# Designing a minibinder for a Paenibacillus DUF1080 protein

The target is a DUF1080 domain-containing protein from an unclassified Paenibacillus.

Target sequence: MKADSFDSGGYAGIGLDARYQDANNYYNFQYYKLTGQLKIQKKAGGVLTTLSSKNYAWTTGTWYTMKAVVNGSNLEFWVNGNLELTASDSSISSGQIGLNAHRSSAKFDDVVVQ

Starting binder: MKRYRMLIIDAELPNGDEVIIRSNKKKITVKPSSESGYPIDINGLKAKVEVDEDGNVNLIFDDDEEEEEEEEEE

The two are predicted to dock like this:
């Protein structure tokens, strides 16, 4: 995926959703511009919780290969073939796969769902 | 296995409240809705667009169908 721009306020993101049931219940795997971090987050009952985060030097306009792995309670966020974040959570057991863009112009290519 | 080529989500909302989703030469303009989401079809692949009150745009792929009948290919 590639973010061509982020909103000037910086509270913008690009990422993946997993086990998406509705707007109040899903896992999210993103880069968040304001903090300059990769994050694994959940929304459960509408309540947002950050499960794992780390600083990451994201370059706007650069392609990144991002992969979300959800297996049982195991959550993994891989960027460019490197495992960057892990988390363990059992709050959400099933749902759909999606793409997330927040106040950004985002390109996604070669999206594979398994 | 499903594979999608070149999806563009323009979620900066520069002119207010429209989200633009493009695939290849197809363009779909979606107005944000607080309700149940806006269904779309991307080269025969069914999905929905949901925009939350914080301005997150989620493109959610439909996984309850037999994808082989309406699957998207390169």

Every structure and every change in binding described here is a computational prediction, not a measurement.

## The binder's tail and central strands

The first design combines D64S, E66N, E70I and E72V, and predicted affinity increases. None of the original acidic residues holds a steady contact. Now Ser64 and Asn66 hydrogen-bond to the backbone of target Ile97 and Gly95, respectively. Ile70 meets target Leu16, Ile97, Val111 and Val113, while Val72 meets Met1, Phe108 and Val111, and both form backbone hydrogen bonds. Nonpolar side chains probably suit this greasy surface better than carboxylates, which are costly to bury. All four edits carry forward.

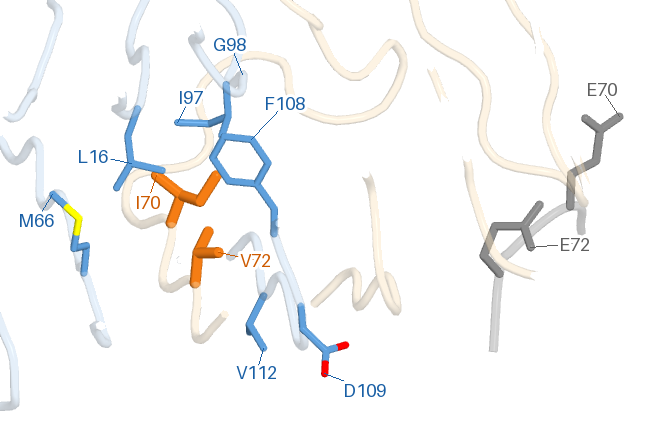
E70I and E72V near target Leu16, Met66, Ile97 and Phe108, with the old binder overlaid on the new pose (old side chains gray, new ones orange, target residues blue). Throughout, dashed lines are the polar contacts of just the one model drawn; only those that persist from model to model count as bonds in the text.

With Y4A, N56L and L59H, predicted affinity decreases sharply, and the complex can no longer be modelled reliably. In the best design so far, binder Tyr4, Asn56 and Leu59 rest against target Val111, His102 and Leu99, respectively. Removing the aromatic ring or putting polar histidine against leucine could each be responsible.

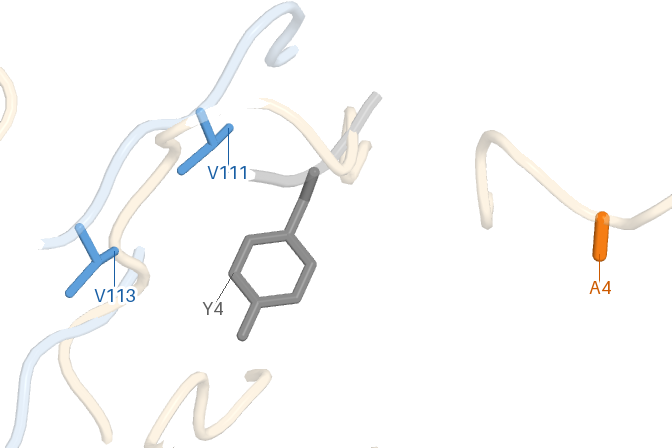
Y4A near target Val111 and Val113, with the variant overlaid on the earlier pose.

F61Y, E67K, I70E and E74W together decrease predicted affinity. Binder Tyr61 keeps its backbone bonds but, of the hydrophobic patch Phe61 covered, retains only target Ile97. Glu70 abandons Ile70's contacts, and Lys67 lets go of target Val113 and Gln114. Trp74 reaches target Leu16, Met66 and Leu99, apparently without making up for these losses.

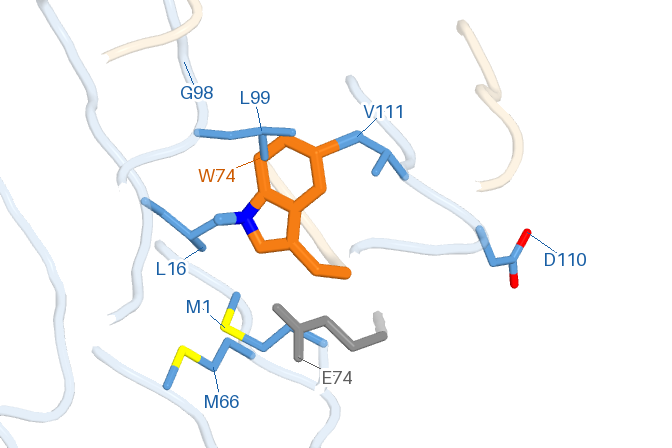
E74W near target Leu16, Met66, Leu99 and Val111, with the old binder overlaid on the new pose.

Predicted affinity also decreases with R3N, F61Y and E65D. Binder Asn3 cannot keep Arg3's salt bridge to target Asp110, and the shorter Asp65 only grazes target Gly95 and Gln96. Tyr61 again covers less than phenylalanine, losing target Gly98 and Val113. Its hydroxyl may fit this nonpolar site poorly, though it is never tested alone.

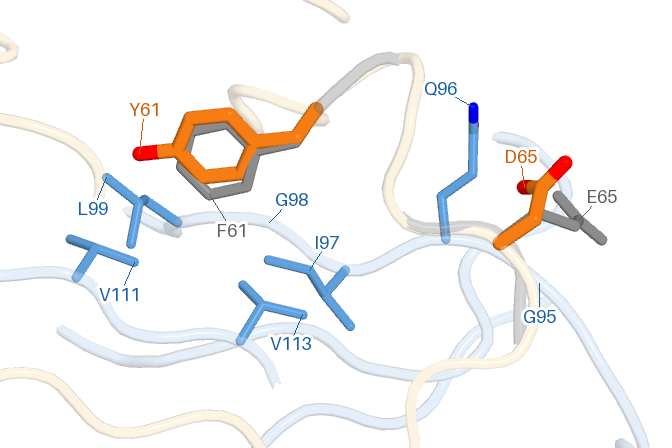
F61Y and E65D beside target Gly95 through Leu99, Val111 and Val113.

S64N, E67Y and E74K leave predicted affinity about the same, so they are not kept. Binder Asn64 loses serine's hydrogen bond to target Ile97, while Tyr67 gains contact with that residue, perhaps compensating. Lys74 lies against target Trp63 just as glutamate did, despite the opposite charge.

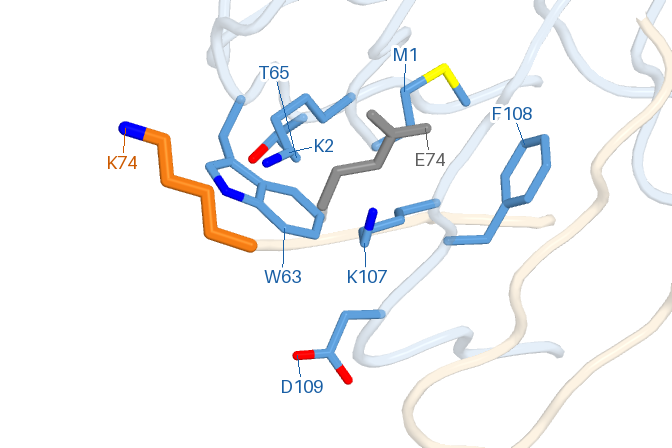
E74K near target Trp63, Thr65 and Asp109.

Next come L7I, N58S, N66E and V72E, with little change in predicted affinity. Binder Ile7 preserves leucine's contacts with target Leu99 and Phe108, and Ser58 trades a hydrogen bond to target Asn100 for one to Asp17. Glu66 retains only its backbone bond to target Gly95, and Glu72 leaves valine's hydrophobic site. The contacts do not explain why these losses cost so little.

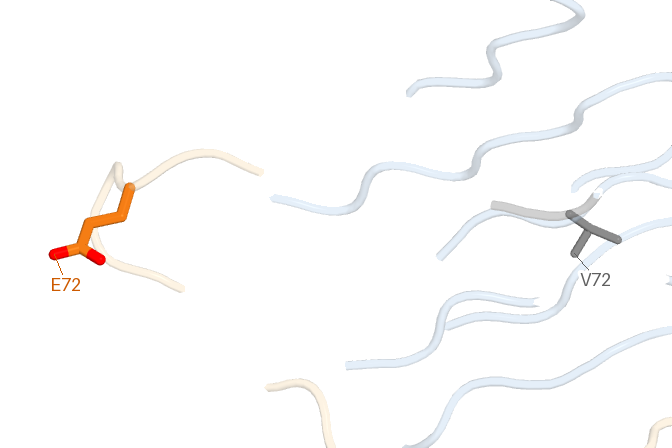
V72E, with the old binder overlaid on the new pose and no target residue close enough to draw.

## Strand pairing and the flanking loops

For K2R, M6I, V57E and N58G, predicted affinity decreases steeply, and no dependable binding pose emerges. Previously, binder Lys2, Met6 and Val57 made backbone bonds to target Val113, Asp109 and Ala101, respectively, while Asn58 contacted Tyr20 and Asn100. Glutamate and glycine favor strands less than valine does, so placing them side by side may destabilize the pairing.

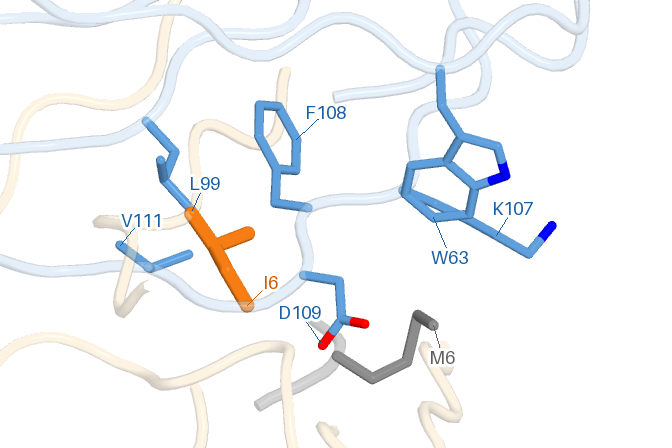
M6I near target Trp63, Lys107 and Asp109, with the variant overlaid on the earlier pose.

Combining E12P, I60L and N66F decreases predicted affinity. Binder Pro12 loses glutamate's hydrogen bond to target Ser5, while Leu60 keeps isoleucine's contacts with target Tyr20 and Gln96. Phe66 gives up the bonds to target Gly95 and moves to Ile97, Val111 and Val113, where it may compete with binder Phe61. The salt bridges to target Lys43 also disappear.

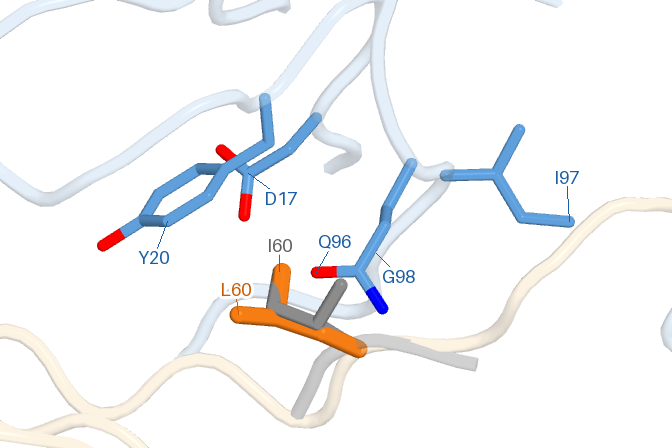
I60L near target Asp17, Tyr20 and Gln96.

Predicted affinity holds roughly steady with A11S, E67F and E73A. Binder Ser11 hydrogen-bonds to the backbone of target Arg103 and Ser104, and Phe67 touches target Val113 and Gln114 as glutamate did. Ala73 removes a negative charge beside target Asp110, but the combination brings no clear benefit and is dropped.

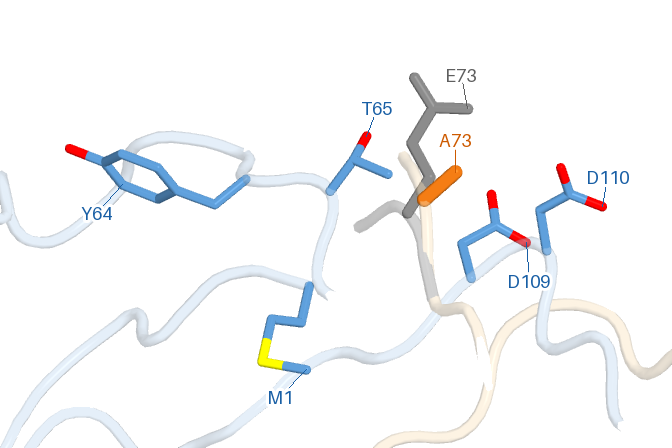
E73A near target Thr65, Asp109 and Asp110.

When A11S comes with I70E and V72E, predicted affinity decreases. Binder Ser11 behaves as before, but neither glutamate holds on to the target, and Ser64 loses target Ile97. Since A11S and V72E each appeared in a neutral design, losing Ile70, or both nonpolar side chains together, is the likeliest cause.

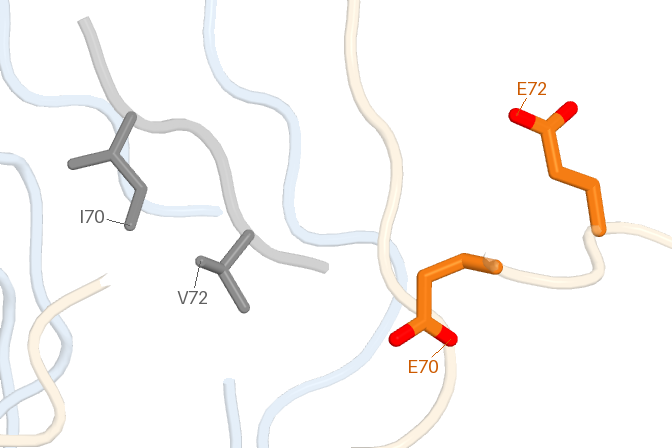
I70E and V72E, with the old binder overlaid on the new pose and no target residue near enough to show.

## Around target Trp63, Asp110 and Arg103

With L7I, N15D and E74Q, predicted affinity increases, making this the best design so far. Binder Ile7 again matches leucine's contacts. Gln74 stays against target Trp63 and adds a hydrogen bond to its backbone; an amide can donate one where a carboxylate cannot. Asp15 only brushes target Arg103, although asparagine had no steady contact and the opposite charges may help.

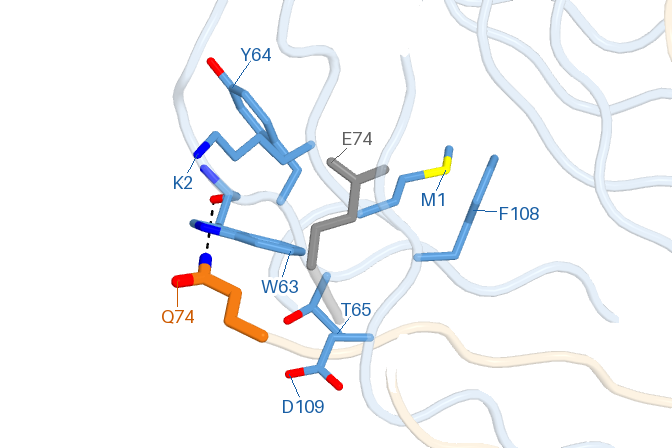
E74Q near target Trp63, Tyr64 and Thr65.

Adding M6L, E12P and E73S increases predicted affinity again, and these edits also carry forward. Binder Ser73 hydrogen-bonds to target Asp110, offering a neutral donor beside the acid. Leu6 keeps methionine's contacts with target Lys107 and Asp109 but loses Trp63. Pro12 gives up bonds to target Ser5 and Ser104, yet its neighbors Ala11 and Leu13 gain contacts. Proline may reshape the loop, though E12P also appeared in a design predicted to bind more weakly.

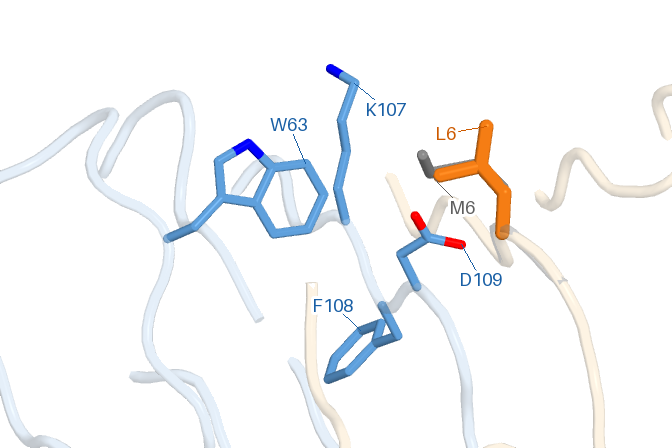
M6L near target Trp63, Lys107, Phe108 and Asp109.

M1Q, K27Q and N58S make no appreciable difference to predicted affinity and are set aside. Binder Gln1 touches target Val112 and Gln114 as methionine did, and position 27 remains without steady contact. Ser58 again switches from target Asn100 to Asp17, suggesting that either small polar side chain can serve here.

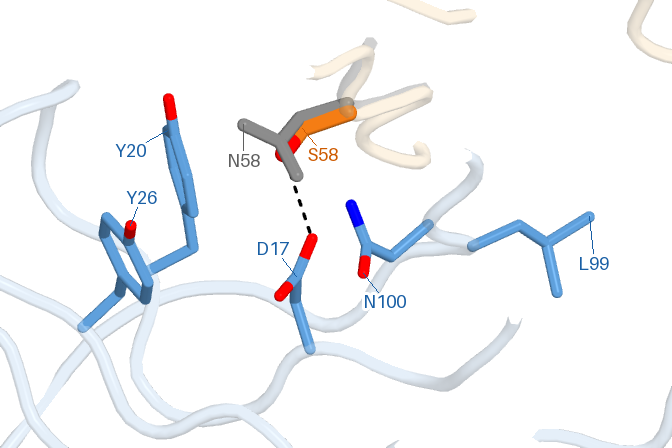
N58S near target Asp17, Tyr20 and Asn100.

## Around target Gly95, Lys107 and Phe108

With K2L, I9M and N66L comes a large decrease in predicted affinity. Binder Leu2 keeps the backbone bond to target Val113, and Met9 adds target Leu99 to isoleucine's contacts with Ala101 and Phe108. Leu66 loses asparagine's touch on target Ser94 and its side-chain bond to Gly95, and binder Glu65 also releases Gly95. A loosened loop may contribute, but these modest changes do not explain so large a drop.

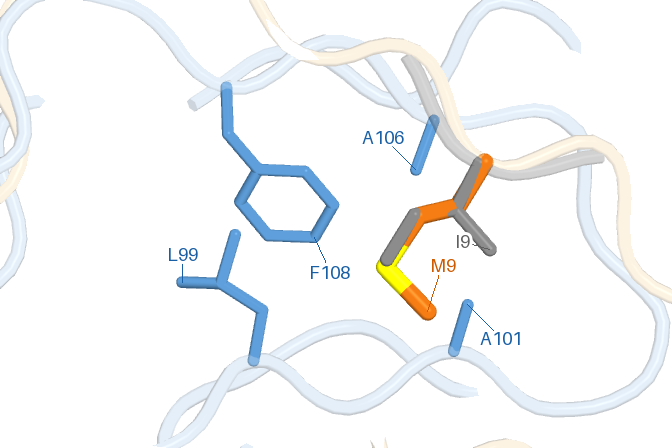
I9M near target Leu99, Ala101, Ala106 and Phe108.

P12F, N56D and S73E decrease predicted affinity. Binder Phe12 touches far more than proline did, including target Ser5, Phe6 and Asp7, but neighboring Leu13 and Pro14 lose Asp7. Asp56 stays against target His102 and adds a hydrogen bond to Asn100. Glu73 replaces serine's bond to target Asp110 with a like charge, a plausible penalty.

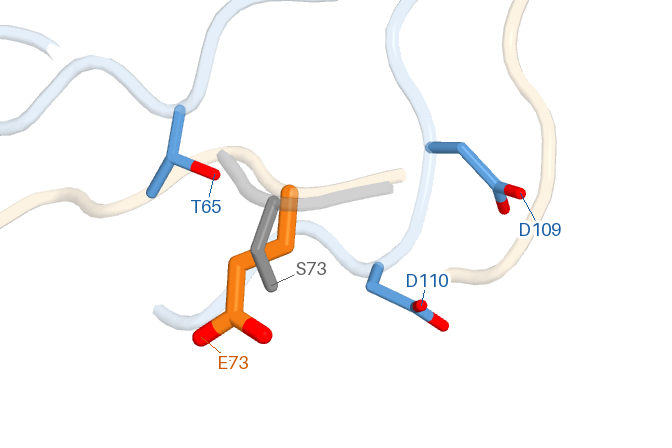
S73E near target Thr65, Asp109 and Asp110.

Predicted affinity decreases substantially with I8E, N66E and V72E, even though binder Glu8 adds a salt bridge to target Lys107, which isoleucine simply touched. Glu66 nearly leaves target Gly95. This time Glu72 stays against target Met1, Phe108 and Val111, possibly burying its charge. N66E and V72E were tolerated in an earlier background, so I8E is also suspect, perhaps because it removes a good strand former.

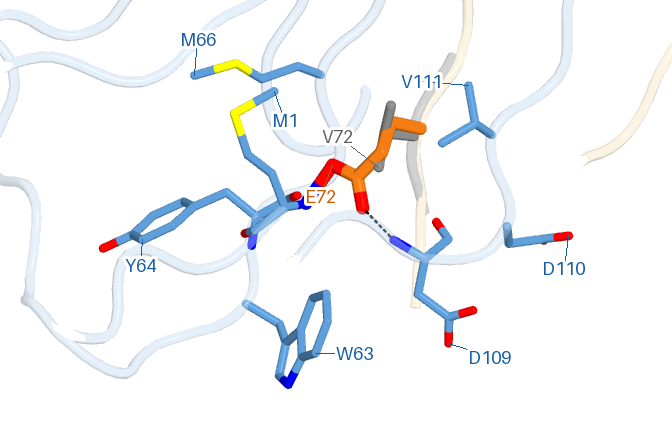
V72E near target Met1, Met66, Asp109 and Val111.

## The whole interface

The best design overall carries M6L, L7I, E12P, N15D, D64S, E66N, E70I, E72V, E73S and E74Q. Its modelled interface is confident, and its predicted affinity is far higher than the starting binder's.

Final binder: MKRYRLIIIDAPLPDGDEVIIRSNKKKITVKPSSESGYPIDINGLKAKVEVDEDGNVNLIFDDSENEEEIEVSQ

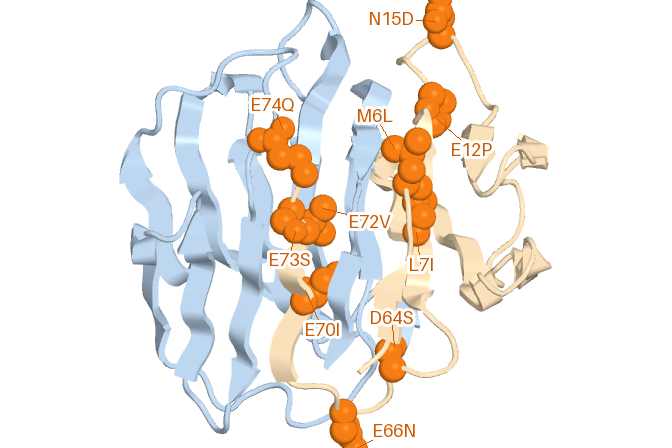
The final complex, with the target pale blue, the binder pale orange and side chains that differ from the start as orange spheres.

The predictions favor a binder that pairs its strands with the target's, through binder positions 2–9, 57–61 and 68–72, and covers the hydrophobic residues there. That means nonpolar side chains at binder positions 7, 9, 61, 70 and 72, facing target Leu16, Ile97, Leu99, Phe108, Val111 and Val113. Binder Tyr4, Ile8, Val57 and Leu59 look worth keeping, though all edits were tested in groups.

Around that core, the predictions favor neutral hydrogen-bond donors: binder Ser64 and Asn66 at the backbone of target Ile97 and Gly95, Ser73 at Asp110, and Gln74 at Trp63. Binder Arg3 supplies a complementary charge for target Asp110, while positions 1 and 67 appear permissive.

The modelled results argue against glutamate at binder positions 8, 57, 70 and 73 and, less consistently, 72. They also disfavor tyrosine at 61 and large hydrophobic residues at 66. Extra contacts alone are a poor guide, since Trp74, Phe12 and Glu8 each add some in designs whose predicted affinity decreases.